# Tuning a nanobody against Pseudomonas HrpE

The target was HrpE/YscL/FliH and V-type ATPase subunit E from Pseudomonas, or possibly one domain of it.

Target sequence: MKSEALLEQAALEVWKRADAQLGRWERDRLVMCQSIEHYATSVTNEVLRSLLEETPHPKRLAALIKQLLVSQVHEVKATLFCHPFEIDEIEQYLSKSKSTVWKLQPDEMITLQTLVLKTDEGDFVISWNSMLDNFFNRTKTP

Starting nanobody: QVQLQESGGGLVQAGGSLRLSCAASGSISNYPKMGWYRQAPGKQREFVAISSGRHEVEAGSVKGRFTISRDNAKNTVYLQMNSLEPEDTAVYYCNVFENSRFYWGQGTQVTVSA

Modelled complex:
Amino acid sequence: MKSEALLEQAALEVWKRADAQLGRWERDRLVMCQSIEHYATSVTNEVLRSLLEETPHPKRLAALIKQLLVSQVHEVKATLFCHPFEIDEIEQYLSKSKSTVWKLQPDEMITLQTLVLKTDEGDFVISWNSMLDNFFNRTKTP
Amino acid sequence: QVQLQESGGGLVQAGGSLRLSCAASGSISNYPKMGWYRQAPGKQREFVAISSGRHEVEAGSVKGRFTISRDNAKNTVYLQMNSLEPEDTAVYYCNVFENSRFYWGQGTQVTVSA
Repeated sequence: MKSEALLEQAALEVWKRADAQLGRWERDRLVMCQSIEHYATSVTNEVLRSLLEETPHPKRLAALIKQLLVSQVHEVKATLFCHPFEIDEIEQYLSKSKSTVWKLQPDEMITLQTLVLKTDEGDFVISWNSMLDNFFNRTKTP
Repeated sequence: QVQLQESGGGLVQAGGSLRLSCAASGSISNYPKMGWYRQAPGKQREFVAISSGRHEVEAGSVKGRFTISRDNAKNTVYLQMNSLEPEDTAVYYCNVFENSRFYWGQGTQVTVSA
């Protein structure tokens, strides 16, 4: 009787310890799973930002023009303003596209890697940094 | 490495003219973008003119008075400054834009007396 009771008590203690340890491992796993999307997103965005900051100047200008062309589907009469140091590259990219109704004009008050499109319906401003910020805000997830 | 040699600055009376020159040498392309900026005491450096491969652009404040020109064989740009005003008094800097960077000369003083 006493030896059977002691064995049963020892078995319950082993079971309680095992159950407690499984509970701890499961909680640790859940915390890791809850964190995994956050870490994956944070690492991915940091790598992408680092690579995008190596983008050569001409490719940055091409990307800005493409984004304006996507945003401005209409063949509306407009004037595109850019920094004088960038006018040759922007002129070259515009000549390759079908948006030939835009006039190109230099403006020394506009910073590098920034474009201003003035239309009768309003002004549209895009820059490399604002385009990157918009991209990473769209890729942020909980 | 890029080297810039400016010349032509000095003292002139209002209404007068000066011609600045800037020669570029070193590790540059055959047709670098070259230009002029200026900085008056206590003010930020401001754009004056650029000669690119296809365009010459002067700042609105000096358009009609200043003309940029270029000798591609010597990688040299010139700034012809006419009808000078005391407000044009500044240190004039030549620059080259190459590899997404600005390279600057040491500057030449232009002083316009009333």

The site centred on a helical stretch of the target, P84 to E91. Target F85 was surrounded by binder K33, Y37, F47, I50, F97 and F102. Next to it lay an acidic patch, where the binder's CDR2 loop engaged target D88 and E91, and binder K33 paired with target E89.

Numbering is sequential along each chain and follows no antibody scheme. All structures and binding outcomes here came from computation, and none was measured. Each variant was built on the best design so far, the incumbent, and compared with it.

## 1. G53K/R54G

Binder G53 and R54, in CDR2, both hydrogen-bonded to target D88 through their backbones, and R54 formed a salt bridge with target E91. Predicted binding was weaker, so the starting design stayed. The variant could not be placed reliably on the target. Glycine cannot make the salt bridge, and a lysine one position earlier apparently did not compensate.

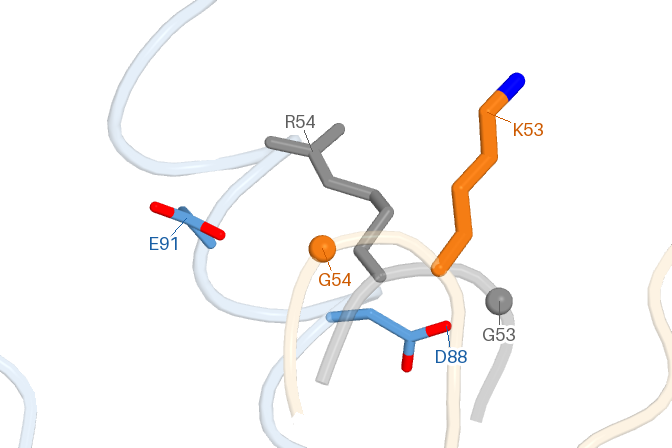
R54G and G53K near target D88 and E91, with old side chains in gray, new ones in orange and target residues in blue. Here and below, any dashes link polar atoms that lie close in one sampled model; a bond that most other predictions lack is treated as absent in the text.

## 2. G53P/H55D/N95Y

Binder H55 rested against target I87 and, like the G53 backbone, hydrogen-bonded to target D88. Binder N95, in CDR3, grazed target F85. The variant underperformed badly in silico and was dropped. Its binding mode was uncertain, but an aspartate beside the target's acidic patch may have been repelled.

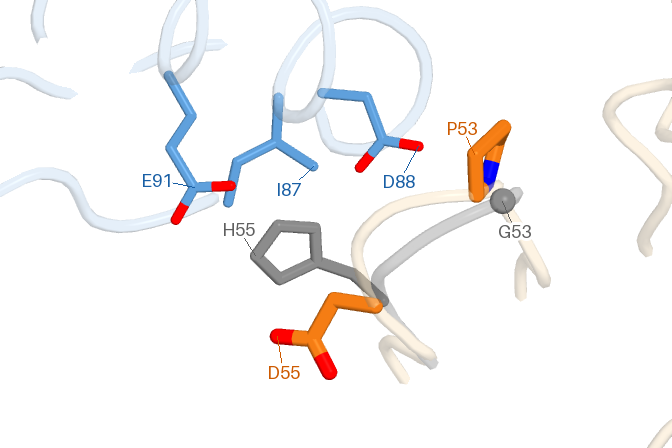
H55D and G53P laid onto the earlier design's pose, beside target I87, D88 and E91.

## 3. S52R/F97P

In the binder, CDR2's S52 hydrogen-bonded to target D88, while CDR3's F97 lay against target F85. The predicted effect was strongly negative, and neither substitution was kept. No dependable complex emerged. Arginine may have been too long for the serine's place, and proline both removes an aromatic ring and constrains the backbone.

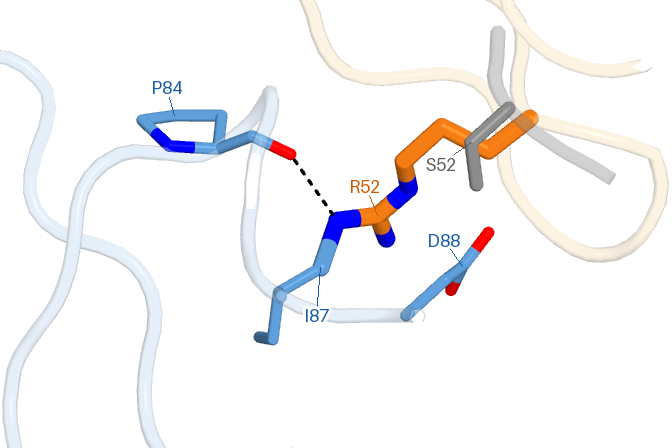
S52R with target P84, I87 and D88.

## 4. I50F/F102I

Binder I50, in CDR2, touched target P84 and F85, and binder F102, in CDR3, touched target F85 and L112. This variant underperformed in silico, leaving the incumbent in place. Its contacts could not be assigned with confidence. Both positions stayed hydrophobic, which suggests that side-chain shape mattered around target F85.

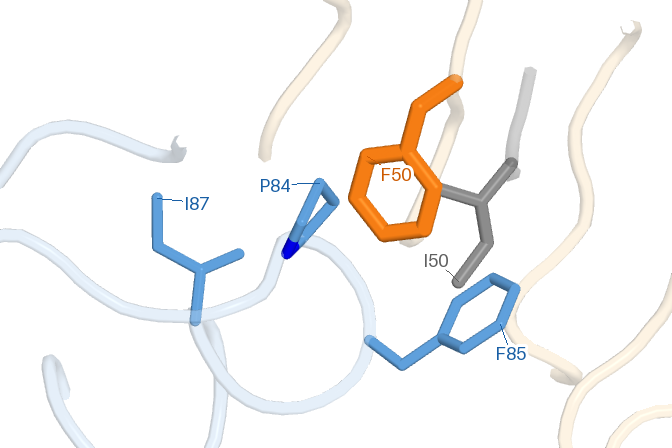
I50F beside target P84, F85 and I87.

## 5. S100G

Binder S100 sat in CDR3, only brushing target H57. Predicted binding was stronger with glycine, and the variant became the incumbent. G100 remained just as marginal a contact, but binder N95 now packed against target F85, while binder F102 lost its contact with target L112. Glycine's backbone freedom may have let the loop settle differently.

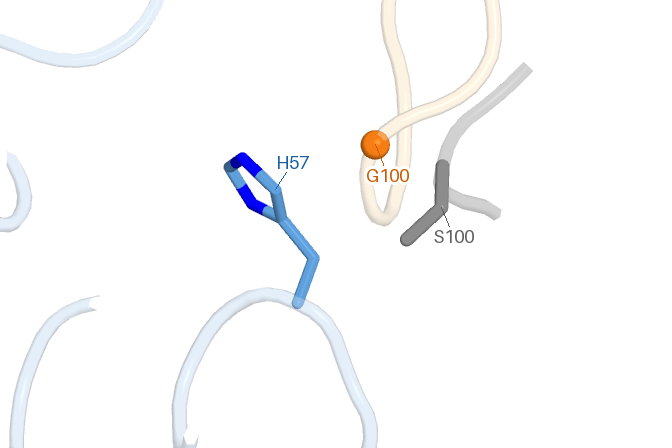
S100G near target H57.

## 6. F102Y

The ring of binder F102 lay against target F85, and tyrosine added only a hydroxyl to it. The predicted effect was large and negative, so phenylalanine stayed. There was no trustworthy pose to inspect. One plausible reading is that the hydroxyl met a snug, nonpolar spot with no room or hydrogen-bond partner for it.

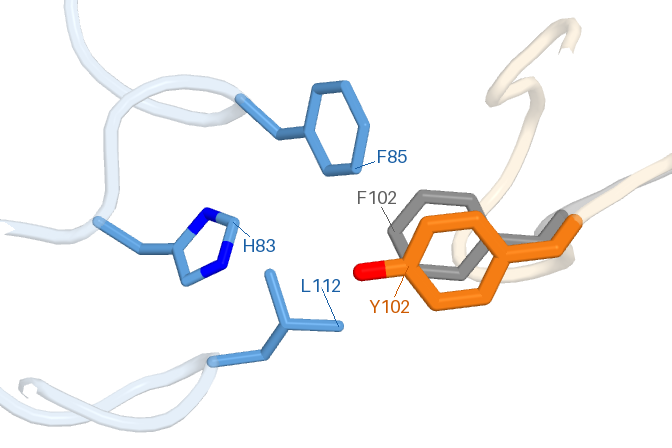
F102Y among target H83, F85 and L112.

## 7. I50L/N99D

Binder I50 contacted target P84 and F85, while binder N99, in CDR3, skimmed target H57. The pair outperformed the incumbent in silico, and both were carried forward. L50 and D99 had the same partners as their predecessors, so the contacts did not explain the gain. Leucine's different branching may have fitted better, but neither substitution was tested alone.

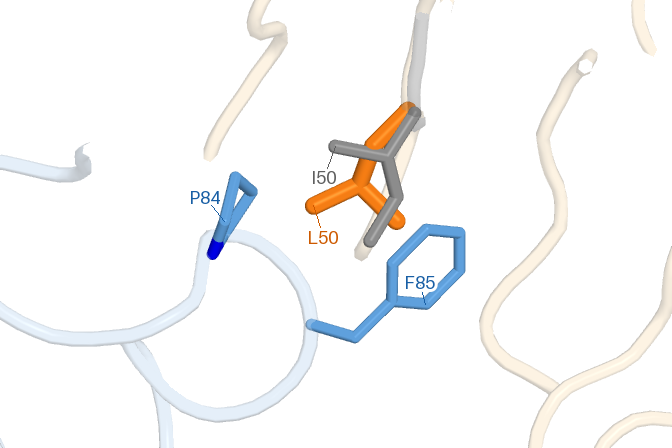
I50L beside target P84 and F85.

## 8. G35W/F97T

Binder G35, in CDR1, lay just within reach of target F85, and binder F97 by now touched target H57, F85 and L112. Predicted binding was much weaker, and the variant, which had no reliable pose, was discarded. Tryptophan may have filled space that target F85 needed, while threonine offered far less packing surface than phenylalanine.

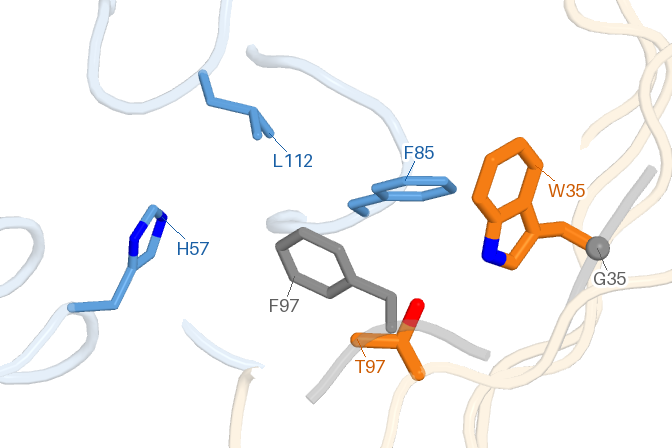
F97T and G35W with target H57, F85 and L112.

## 9. V57G/F97L

Binder V57, in CDR2, leaned on P106 in a target strand, while binder F97 spanned target H57, F85 and L112. The variant underperformed by a wide margin in silico and was set aside. Its placement was uncertain. Both substitutions trimmed hydrophobic surface, so either or both could have loosened the fit.

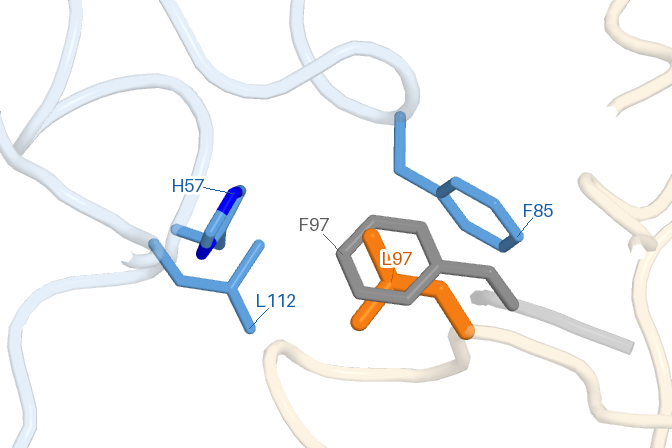
F97L with target H57, F85 and L112.

## 10. S52E/R54P

Binder S52 hydrogen-bonded to target D88, and binder R54 lay against that aspartate while pairing with target E91. The predicted effect was strongly negative, and the incumbent stood. No convincing complex was obtained, but charge offers a likely reason: the loop gained an acid and lost a base while facing an acidic surface.

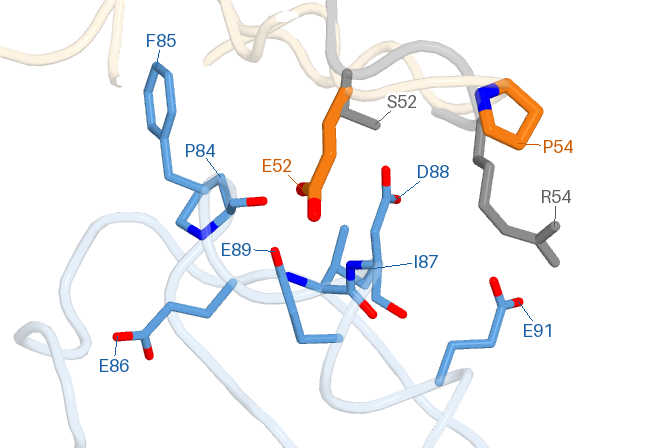
S52E and R54P laid onto the earlier design's pose, along target P84 to E89 and E91.

## 11. N30S/G53P/E56I

In the incumbent, binder N30 in CDR1 and G53 and E56 in CDR2 had no persistent contact with the target. Predicted binding was stronger, and all three substitutions were adopted. P53 lightly touched target D88, while S30 and I56 still had no stable partners. Binder R54 regained a backbone hydrogen bond to target D88 and binder H55 reached target E91, although binder G60 lost its backbone hydrogen bond to target E108.

Proline may have steadied CDR2, and removing binder E56 may have eased repulsion from the acidic site. The result also suggested that G53P alone did not account for the loss in variant 2.

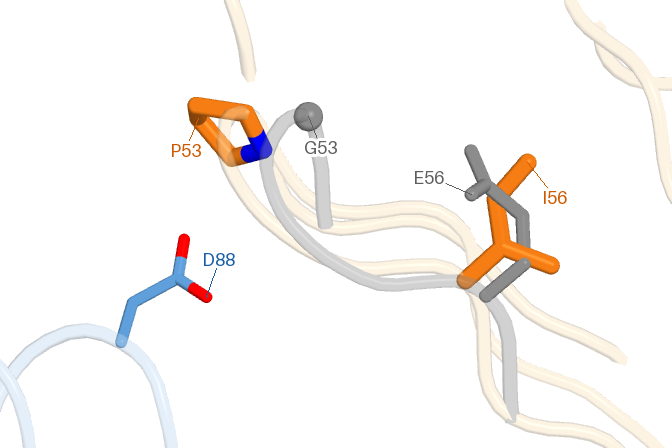
G53P and E56I near target D88.

## 12. S52I/D99S/G100Y

Binder S52 hydrogen-bonded to target D88. Binder D99 and G100 grazed target H57, and G100 also brushed target L112. Predicted binding was far weaker, so nothing was carried forward.

I52 touched target D88 without the hydrogen bond, and S99 had no lasting contact. Y100 packed against target H57, E86, L112 and Q113 and hydrogen-bonded to E86. Meanwhile, binder K33 switched its salt bridge from target E89 to D88, and binder F47 came away from target P84 and F85. New contacts at the rim apparently could not make up for a disturbed core.

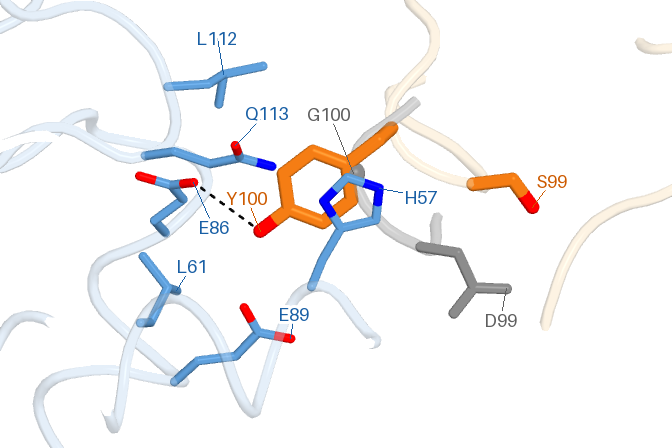
G100Y and D99S with target H57, E86, L112 and Q113 among the residues drawn.

## 13. G35D/H55K

Binder G35 made glancing contact with target F85, while binder H55 touched target I87 and E91 and hydrogen-bonded to D88. This variant underperformed heavily in silico and was dropped, with its geometry unresolved. Aspartate may have buried a charge beside the target's phenyl ring. Lysine suits an acidic patch in charge, but it lacks histidine's compact, flat shape.

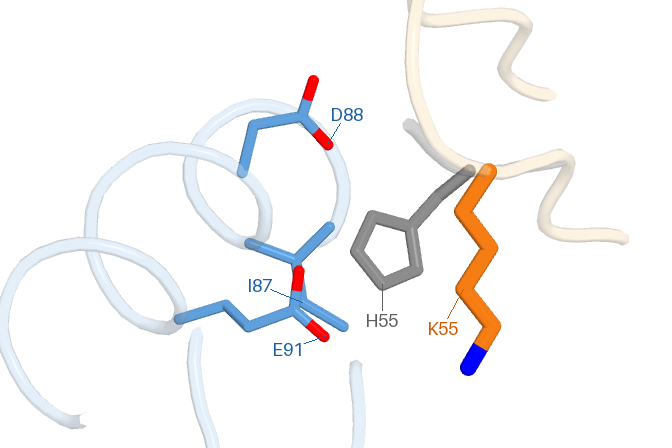
H55K laid onto the earlier design's pose, near target I87, D88 and E91.

## 14. S52I/F102I

Binder S52 held its hydrogen bond to target D88, and binder F102 was again touching both target F85 and L112. The predicted effect was sharply negative, and the incumbent was retained.

I102 kept both partners, but I52 packed against target I87 and gave up the hydrogen bond. Binder K33 gained a salt bridge to target D88, while binder Y37 and F47 lost target F85, and F47 also lost P84. The resemblance to variant 12 suggests that S52I pushed the framework away from the target, though it was never tested alone.

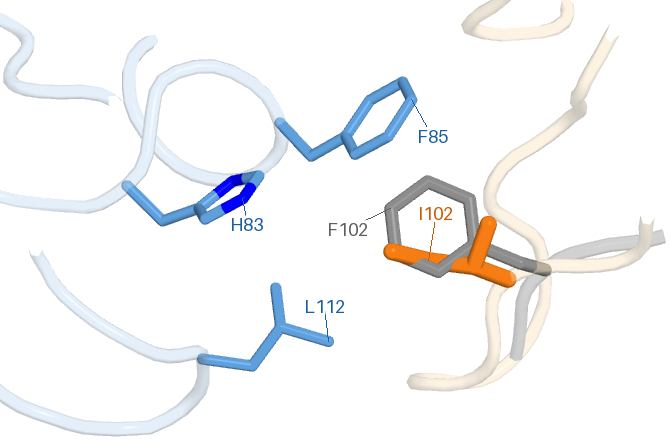
F102I among target H83, F85 and L112.

## 15. G35T/S52N/F97M

Binder G35 bordered target F85, binder S52 bonded to target D88, and binder F97 covered target H57, F85 and L112. Predicted binding came out much weaker, and the variant was rejected. Without a credible pose, the cause stayed open. Threonine and asparagine may have crowded tight positions, and flexible methionine may have been a poor stand-in for a rigid ring.

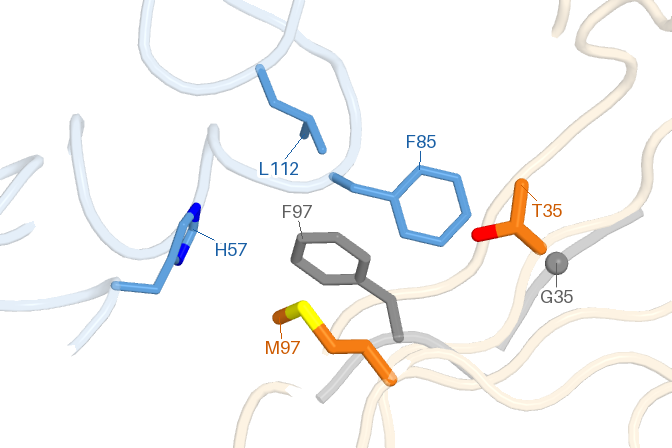
F97M and G35T laid onto the earlier design's pose, with target H57, F85 and L112.

## 16. D99L

Binder D99 sat at the edge of the interface, scarcely meeting target H57. Predicted binding was essentially unchanged, and the incumbent kept its aspartate. Leucine made the same faint contact. Since an acid and a hydrophobic side chain fared alike, this position probably contributed little.

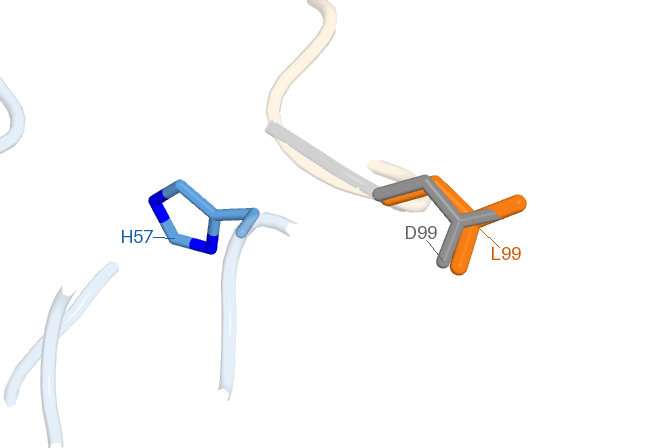
D99L near target H57.

## 17. F102L

Binder F102 rested against target F85 and L112. With leucine there, the variant underperformed in silico and was not adopted. L102 still touched target F85 but no longer packed against L112. Hydrophobicity alone seemed insufficient, perhaps because the larger, flat ring filled this space better.

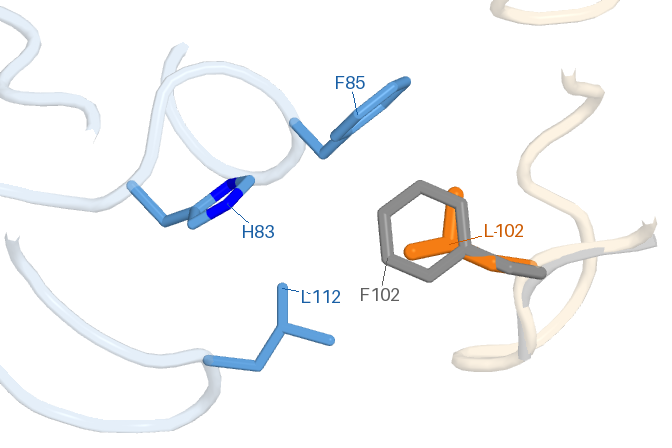
F102L among target H83, F85 and L112.

## The resulting design

The best design was variant 11, which carried N30S/I50L/G53P/E56I/N99D/S100G. Its predicted binding was much stronger than that of the starting nanobody, and its interface was modelled with moderate confidence.

Final nanobody: QVQLQESGGGLVQAGGSLRLSCAASGSISSYPKMGWYRQAPGKQREFVALSSPRHIVEAGSVKGRFTISRDNAKNTVYLQMNSLEPEDTAVYYCNVFEDGRFYWGQGTQVTVSA

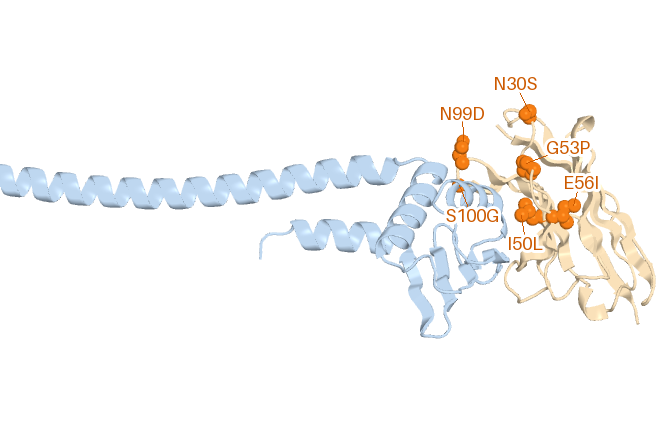
The whole final complex, with the target in pale blue, the binder in pale orange and side chains that differ from the start as orange spheres.

## What this target wants from a binder

The predictions favored a close-fitting, largely hydrophobic pocket around target F85, built from binder Y37, F47, L50, F97 and F102, with K33 and N95 alongside. The clearest preference was for phenylalanine at binder position 102, where tyrosine and leucine each weakened predicted binding on their own. Keeping binder F97 and G35 also looked preferable, though those were only changed in combination. At binder position 50, an aliphatic side chain appeared safer than a ring.

Opposite the target's acidic D88, E89 and E91, the predictions favored hydrogen-bond donors and positive charge: binder K33, a small S52, R54 and H55. Every variant that replaced one of the last three underperformed in silico, always with other substitutions present. Added acids facing this patch and extra bulk at binder position 52 looked best avoided.

The predicted gains came from designs that preserved the chemistry of both regions. Glycine at binder position 100 helped by itself, the other retained substitutions helped as groups, and binder position 99 appeared permissive. Extra rim contacts were not favored when they came with a loss of packing around target F85.